Substitutions in a minibinder against an HNH endonuclease

The binder covers a mostly helical surface on an HNH endonuclease from Gammaproteobacteria, where a cluster of leucines lies among charged and polar side chains. Nothing here has been tested at the bench: the structures and all effects on binding are computed.

Target sequence: MDAYGEVCAITGCNLPAVLEAAHIHPYKGTHTNVASNGLLLRADIHTLFDLGLIAIESDTMTVRVSPKLRGTDYSILDGSSLRLASKESQRASPEALDWHRSQCDWCA

Starting minibinder, 67 residues: MSKRERAIAELRRRFGERAARLSDERLERFVRIIEESPEGRAALDNIGPSPEDFVDDFLAAARPARQ

Each mutant is made from the best design so far and compared with it.

1. Binder L22 sits in a loop and rests against target D50 and L51. Introducing L22I increases the predicted affinity, and the substitution is kept. I22 touches the same two residues, while binder R26 gains a hydrogen bond to the backbone of target H46 and binder I33 loses contact with target A43. Isoleucine branches closer to the backbone than leucine does, which may settle the loop and reposition the helix that follows.

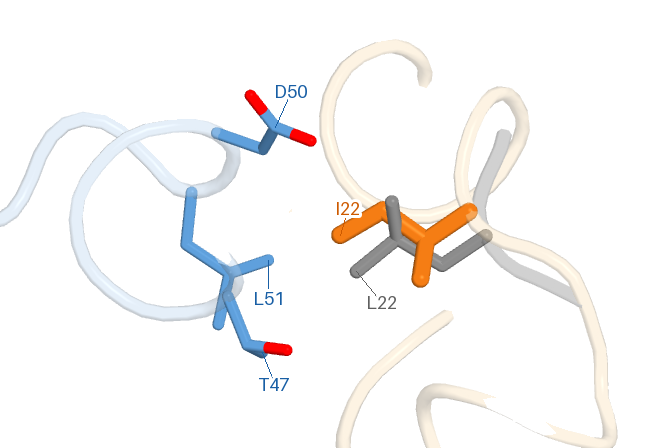
L22I beside target T47, D50 and L51, with the old side chain in gray, the new one in orange and target residues in blue. These views use one predicted model apiece and draw its polar contacts as dashes; a bond that most other predictions lack is treated as absent in the text.

2. L59F alters a leucine in binder helix 5 that only grazes target L53, L69 and T72. This mutant is predicted to bind more weakly than the best design so far, so leucine stays. F59 lies against target L48, L53 and L69. Fuller contact need not mean a better fit, and the rigid ring may crowd this leucine cluster.

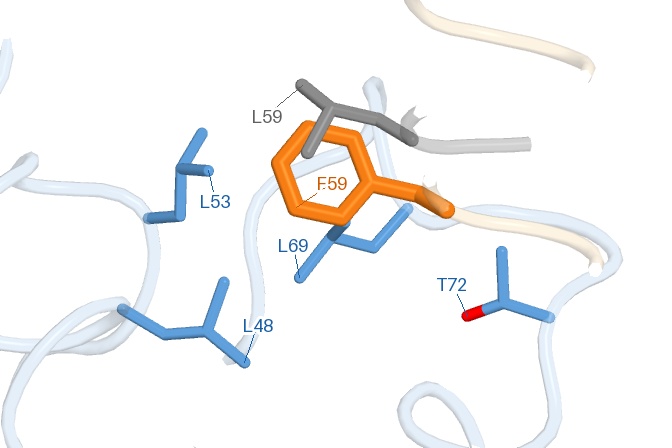
L59F with target L48, L53, L69 and T72.

3. R18K/A65I changes two binder sites. R18, in helix 2, touches target L51 and hydrogen-bonds to the backbone of target Q103, while loop residue A65 has no lasting contact. The computed effect is favorable, and both substitutions are carried forward. K18 keeps the arginine's interactions and adds packing against target G52 and Q103. I65 meets target R42 and D44, with a hydrogen bond from its backbone to D44. Binder R63 gains a backbone hydrogen bond to target Y74, although binder F30 and I33 let go of target D44. The larger side chain at 65 may anchor the binder's tail, but neither substitution can be credited alone.

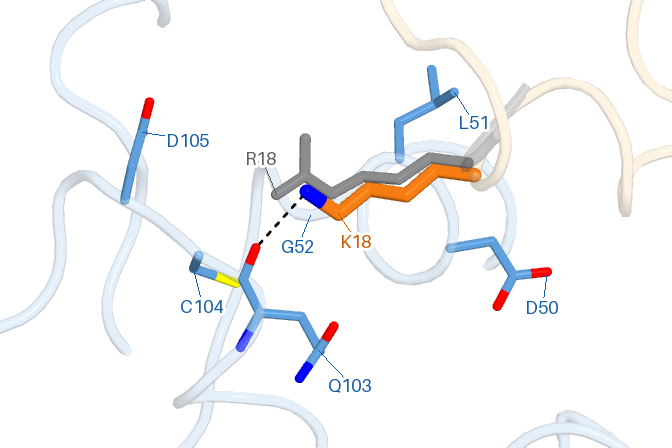
R18K with target D50, L51, G52 and Q103.

4. E35A shortens a glutamate in binder helix 3 that has no stable partner on the target. According to the model, it probably enhances recognition, and it is kept. A35 has no partner either, so the contacts do not explain the gain. Alanine's preference for helices may help the fold.

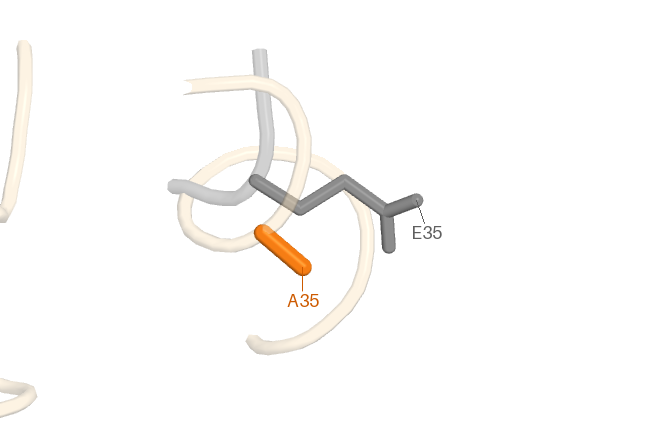
E35A, with no target residue near enough to draw.

5. F15E/K18L replaces binder F15, which leans from helix 1 onto target L51 and L53, and binder K18, which touches target L51, G52 and Q103. In silico, this looks like a large downgrade, and it is dropped. The mutant cannot be placed reliably on the target. A charge facing two leucines is plausibly costly, as is losing the lysine's hydrogen bond, but the two effects cannot be separated.

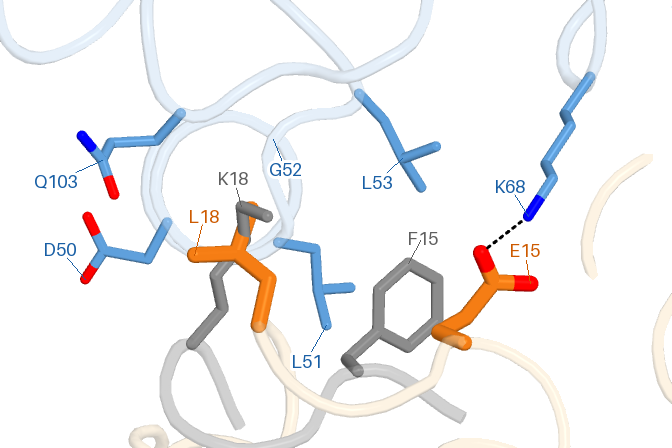
F15E/K18L with target L51, G52, L53, K68 and Q103.

6. I47V trims one carbon from a residue in binder helix 4 that makes no sustained target contact. Predicted engagement is greatly reduced relative to the best design so far, and isoleucine stays. V47 also stays off the target, so the contacts offer no explanation. The isoleucine may support the binder's own packing.

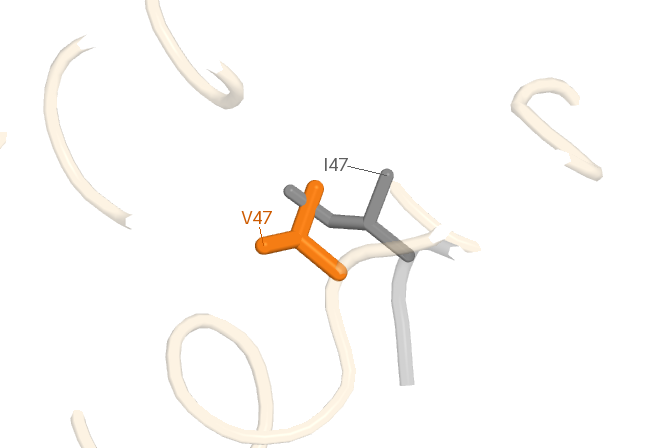
I47V, with no target residue within drawing range.

7. Binder R14, in helix 1, lies near the similarly charged target K68, while binder P49, in helix 4, has no regular target contact. Introducing R14E/P49R raises the predicted affinity, and both substitutions are kept. E14 only brushes target K68, R49 finds no partner, and binder L59 now rests against K68. Relief of charge repulsion is a reasonable inference, though P49R may also contribute.

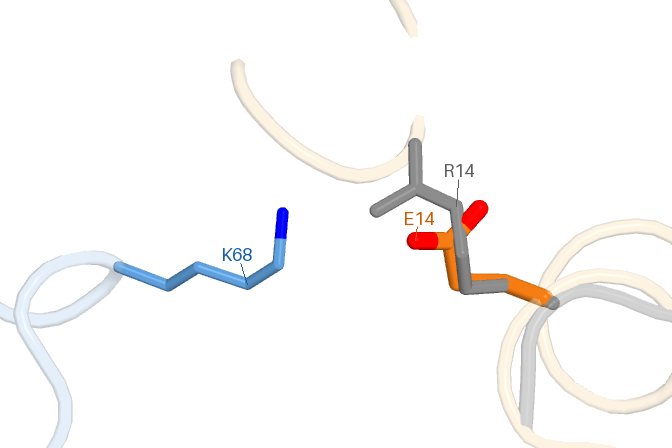
R14E beside target K68.

8. L59F is now made where binder L59 touches target L53 and K68. This mutant is expected to bind far more weakly than the best design so far and is set aside. F59 contacts target L48, L53 and L69 but not K68, and binder K18 loses its contact with target G52. The ring may be nudging the binder out of position.

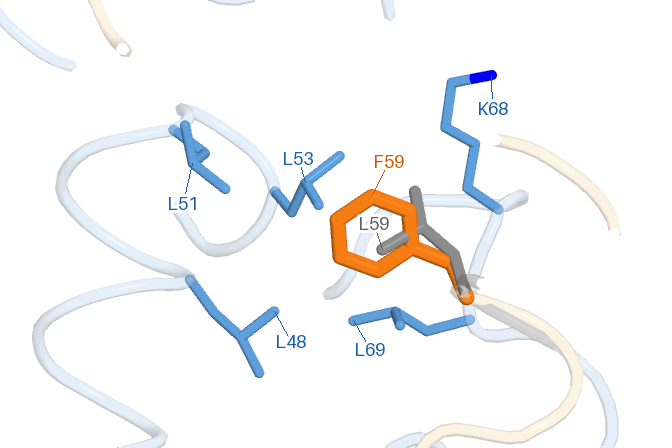
L59F with target L48, L51, L53, K68 and L69.

9. K18M/R26A replaces binder K18, which touches target L51, G52 and Q103, and binder R26 in helix 3, which hydrogen-bonds to target H46 and T47 and forms a salt bridge with target D50. The computed effect is strongly unfavorable, and neither substitution is kept. No dependable binding arrangement emerges. Neither new side chain can supply the old polar interactions, which probably matters, though the share of each is unknown.

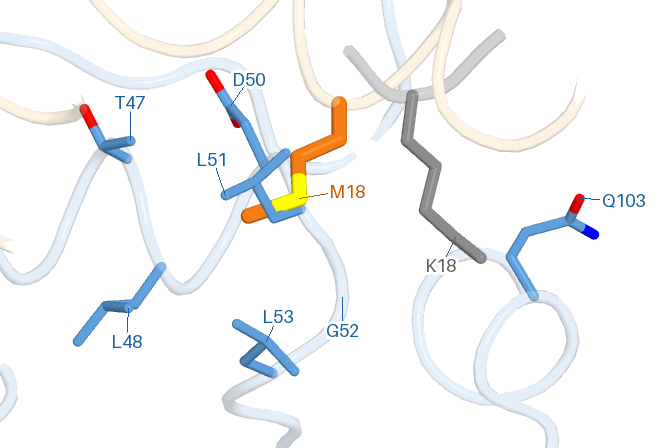
K18M laid onto the earlier design's pose, near target D50, L51, G52 and Q103.

10. D53T/L59F changes two residues in binder helix 5: D53, with no lasting target contact, and L59, which meets target L53 and K68. According to the model, the pair probably impairs recognition severely, and it is discarded. T53 has no partner, while F59 again touches target L48, L53 and L69. The phenylalanine could account for the loss, given its effect alone.

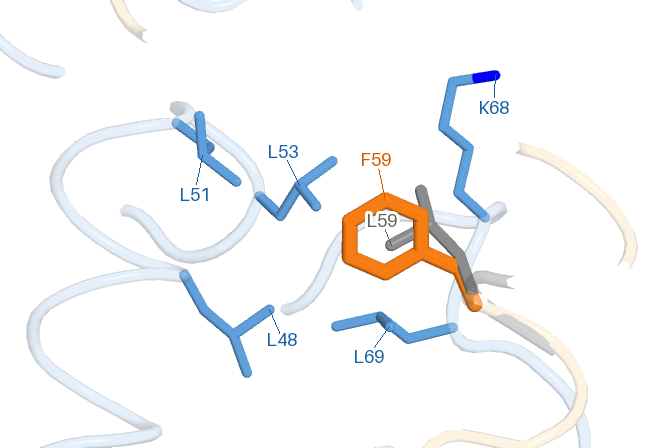
L59F among target L48, L51, L53, K68 and L69.

11. I47V/L59F alters binder I47, which is off the interface, and binder L59, which lies against target L53 and K68. Checked in silico, it looks like a major downgrade and is not kept. V47 stays off the target, F59 touches target L53 and L69, and binder R63 loses its backbone hydrogen bond to target Y74. Binder F15 and F30 gain contacts with target K68 and D44, respectively. Each substitution is unfavorable alone, so both may contribute.

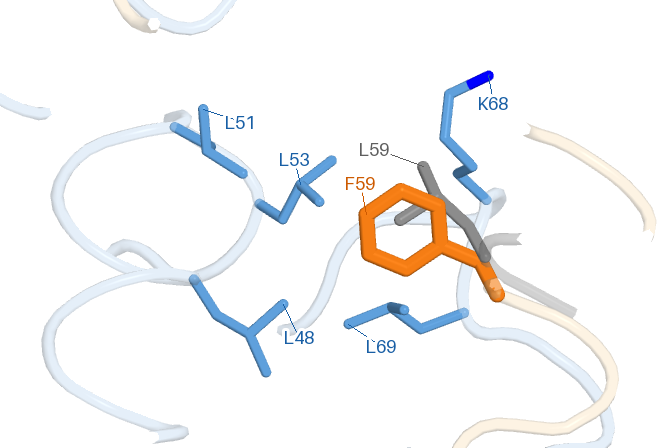
L59F near target L48, L51, L53, K68 and L69.

12. G48D adds an acidic side chain at a site in binder helix 4 with no stable target contact. Modelled engagement is comparable to that of the best design so far, which keeps its glycine. Binder D48 finds no partner, suggesting that the site has room for aspartate but little use for it.

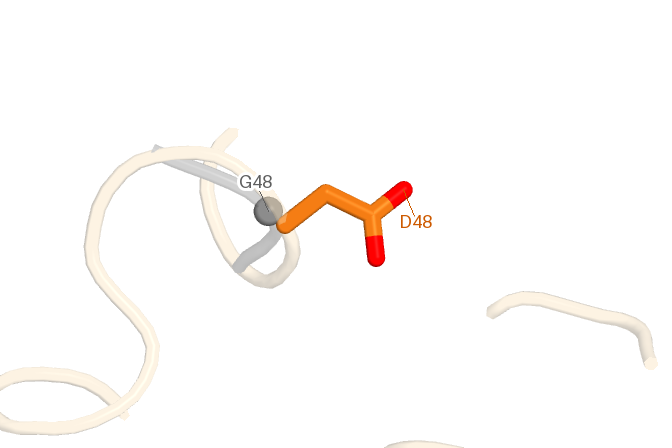
G48D, with no target residue close enough to show.

13. Binder V31, in helix 3, makes no persistent contact with the target. Introducing V31I decreases the predicted affinity, so valine stays. I31 makes none either, leaving the loss unexplained by contacts. The extra carbon might disturb the packing of the helix that carries binder R26, R29 and F30.

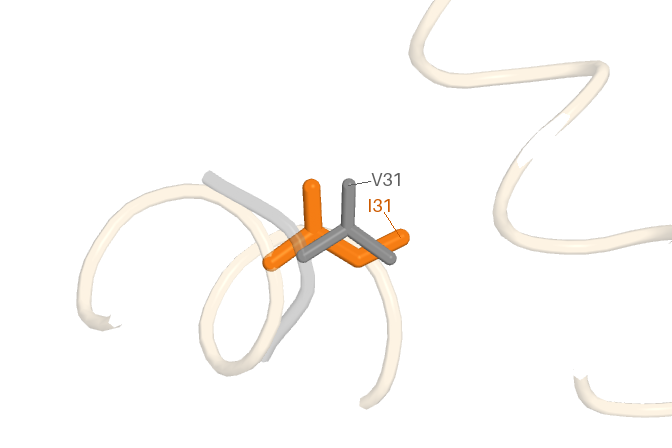
V31I, with no target residue near enough to appear.

14. K3L/L59F replaces binder K3, a helix 1 residue with no regular target partner, and binder L59, which touches target L53 and K68. This mutant is predicted to bind much more weakly than the best design so far and is dropped. L3 stays off the target, F59 meets target L48, L53 and L69, and binder F30 gains contact with target D44. The bulky ring at 59 is again the likely cause.

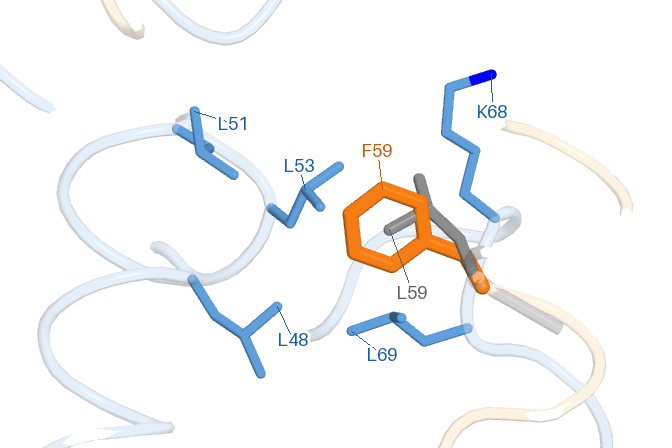
L59F alongside target L48, L51, L53, K68 and L69.

15. K18E/I65A changes binder K18, which contacts target L51, G52 and Q103, and binder I65, which contacts target R42 and D44. The modelled effect is highly unfavorable, and the pair is rejected. E18 retains only target L51, and A65 just skims target R42. Among other shifts, binder L59 loses target L53 and binder R63 loses its hydrogen bond to target Y74. A carboxylate cannot donate a hydrogen bond as lysine does, and alanine has little reach, so both sites may loosen.

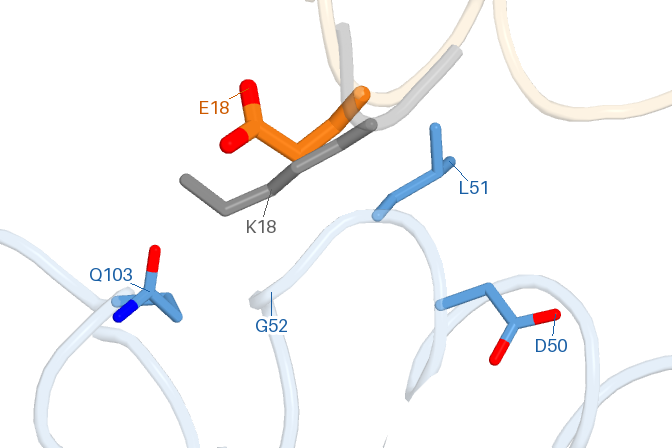
K18E with target D50, L51, G52 and Q103.

16. R26M/D56E alters binder R26, which engages target H46, T47 and D50, and binder D56 in helix 5, which forms a salt bridge with target K68. According to the model, this probably impairs recognition greatly, and neither substitution is kept. The mutant's position on the target is too uncertain to assign contacts. Glutamate preserves the charge at 56, so losing the arginine seems the likelier cause, although no mutant isolates it.

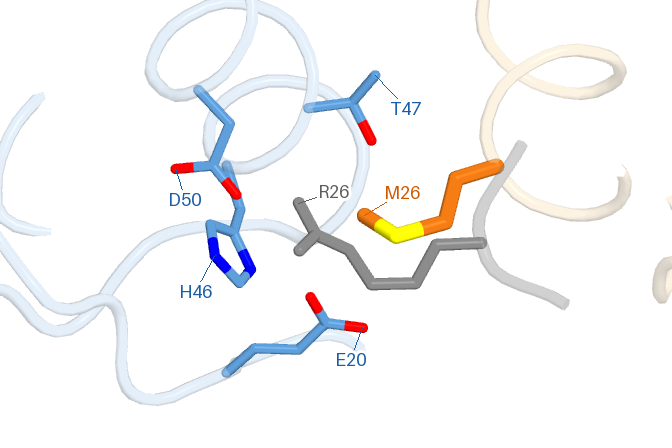
R26M with target E20, H46, T47 and D50.

The overall best design is mutant 7, which carries R14E/R18K/L22I/E35A/P49R/A65I. It is predicted to be a far better binder than the starting design, and its interface is modelled with confidence.

Final sequence: MSKRERAIAELRREFGEKAARISDERLERFVRIIAESPEGRAALDNIGRSPEDFVDDFLAAARPIRQ

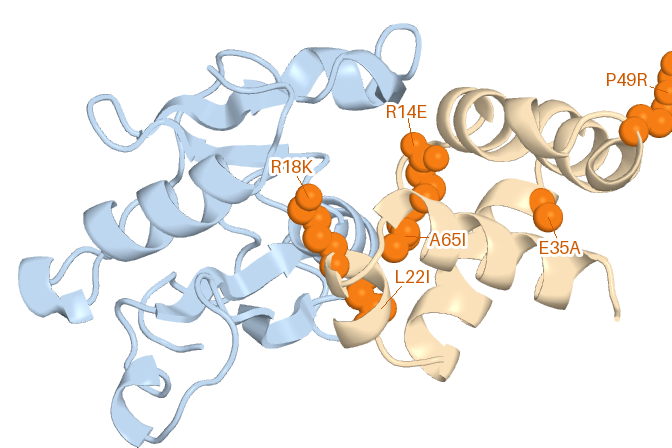
The whole final complex, with the target in pale blue, the binder in pale orange and side chains that differ from the start as orange spheres.

The predictions favor a binder that covers target L48, L51 and L53 with well-fitted hydrophobic side chains: phenylalanine at binder positions 15 and 30, isoleucine at 22 and leucine at 59. Around this patch they favor complementary polar groups. Binder R26 engages target H46, T47 and D50, binder R29 pairs with target E20, binder D56 pairs with target K68, and binder K18 reaches the backbone of target Q103. The binder's tail extends the interface, with residues 62 to 64 against target Y74 and I65 against target R42 and D44. The support for binder positions 15, 18, 26, 56 and 65 comes from paired substitutions, and that for 29, 30 and 62 to 64 from modelled contacts alone.

The predictions argue most consistently against phenylalanine at binder position 59. Less directly, they disfavor an acidic residue at 15, the loss of the basic side chains at 18 and 26, and a positive charge at 14 beside target K68. Away from the interface, they favor alanine at binder position 35 and keeping V31 and I47, where a difference of one carbon lowers the predicted affinity.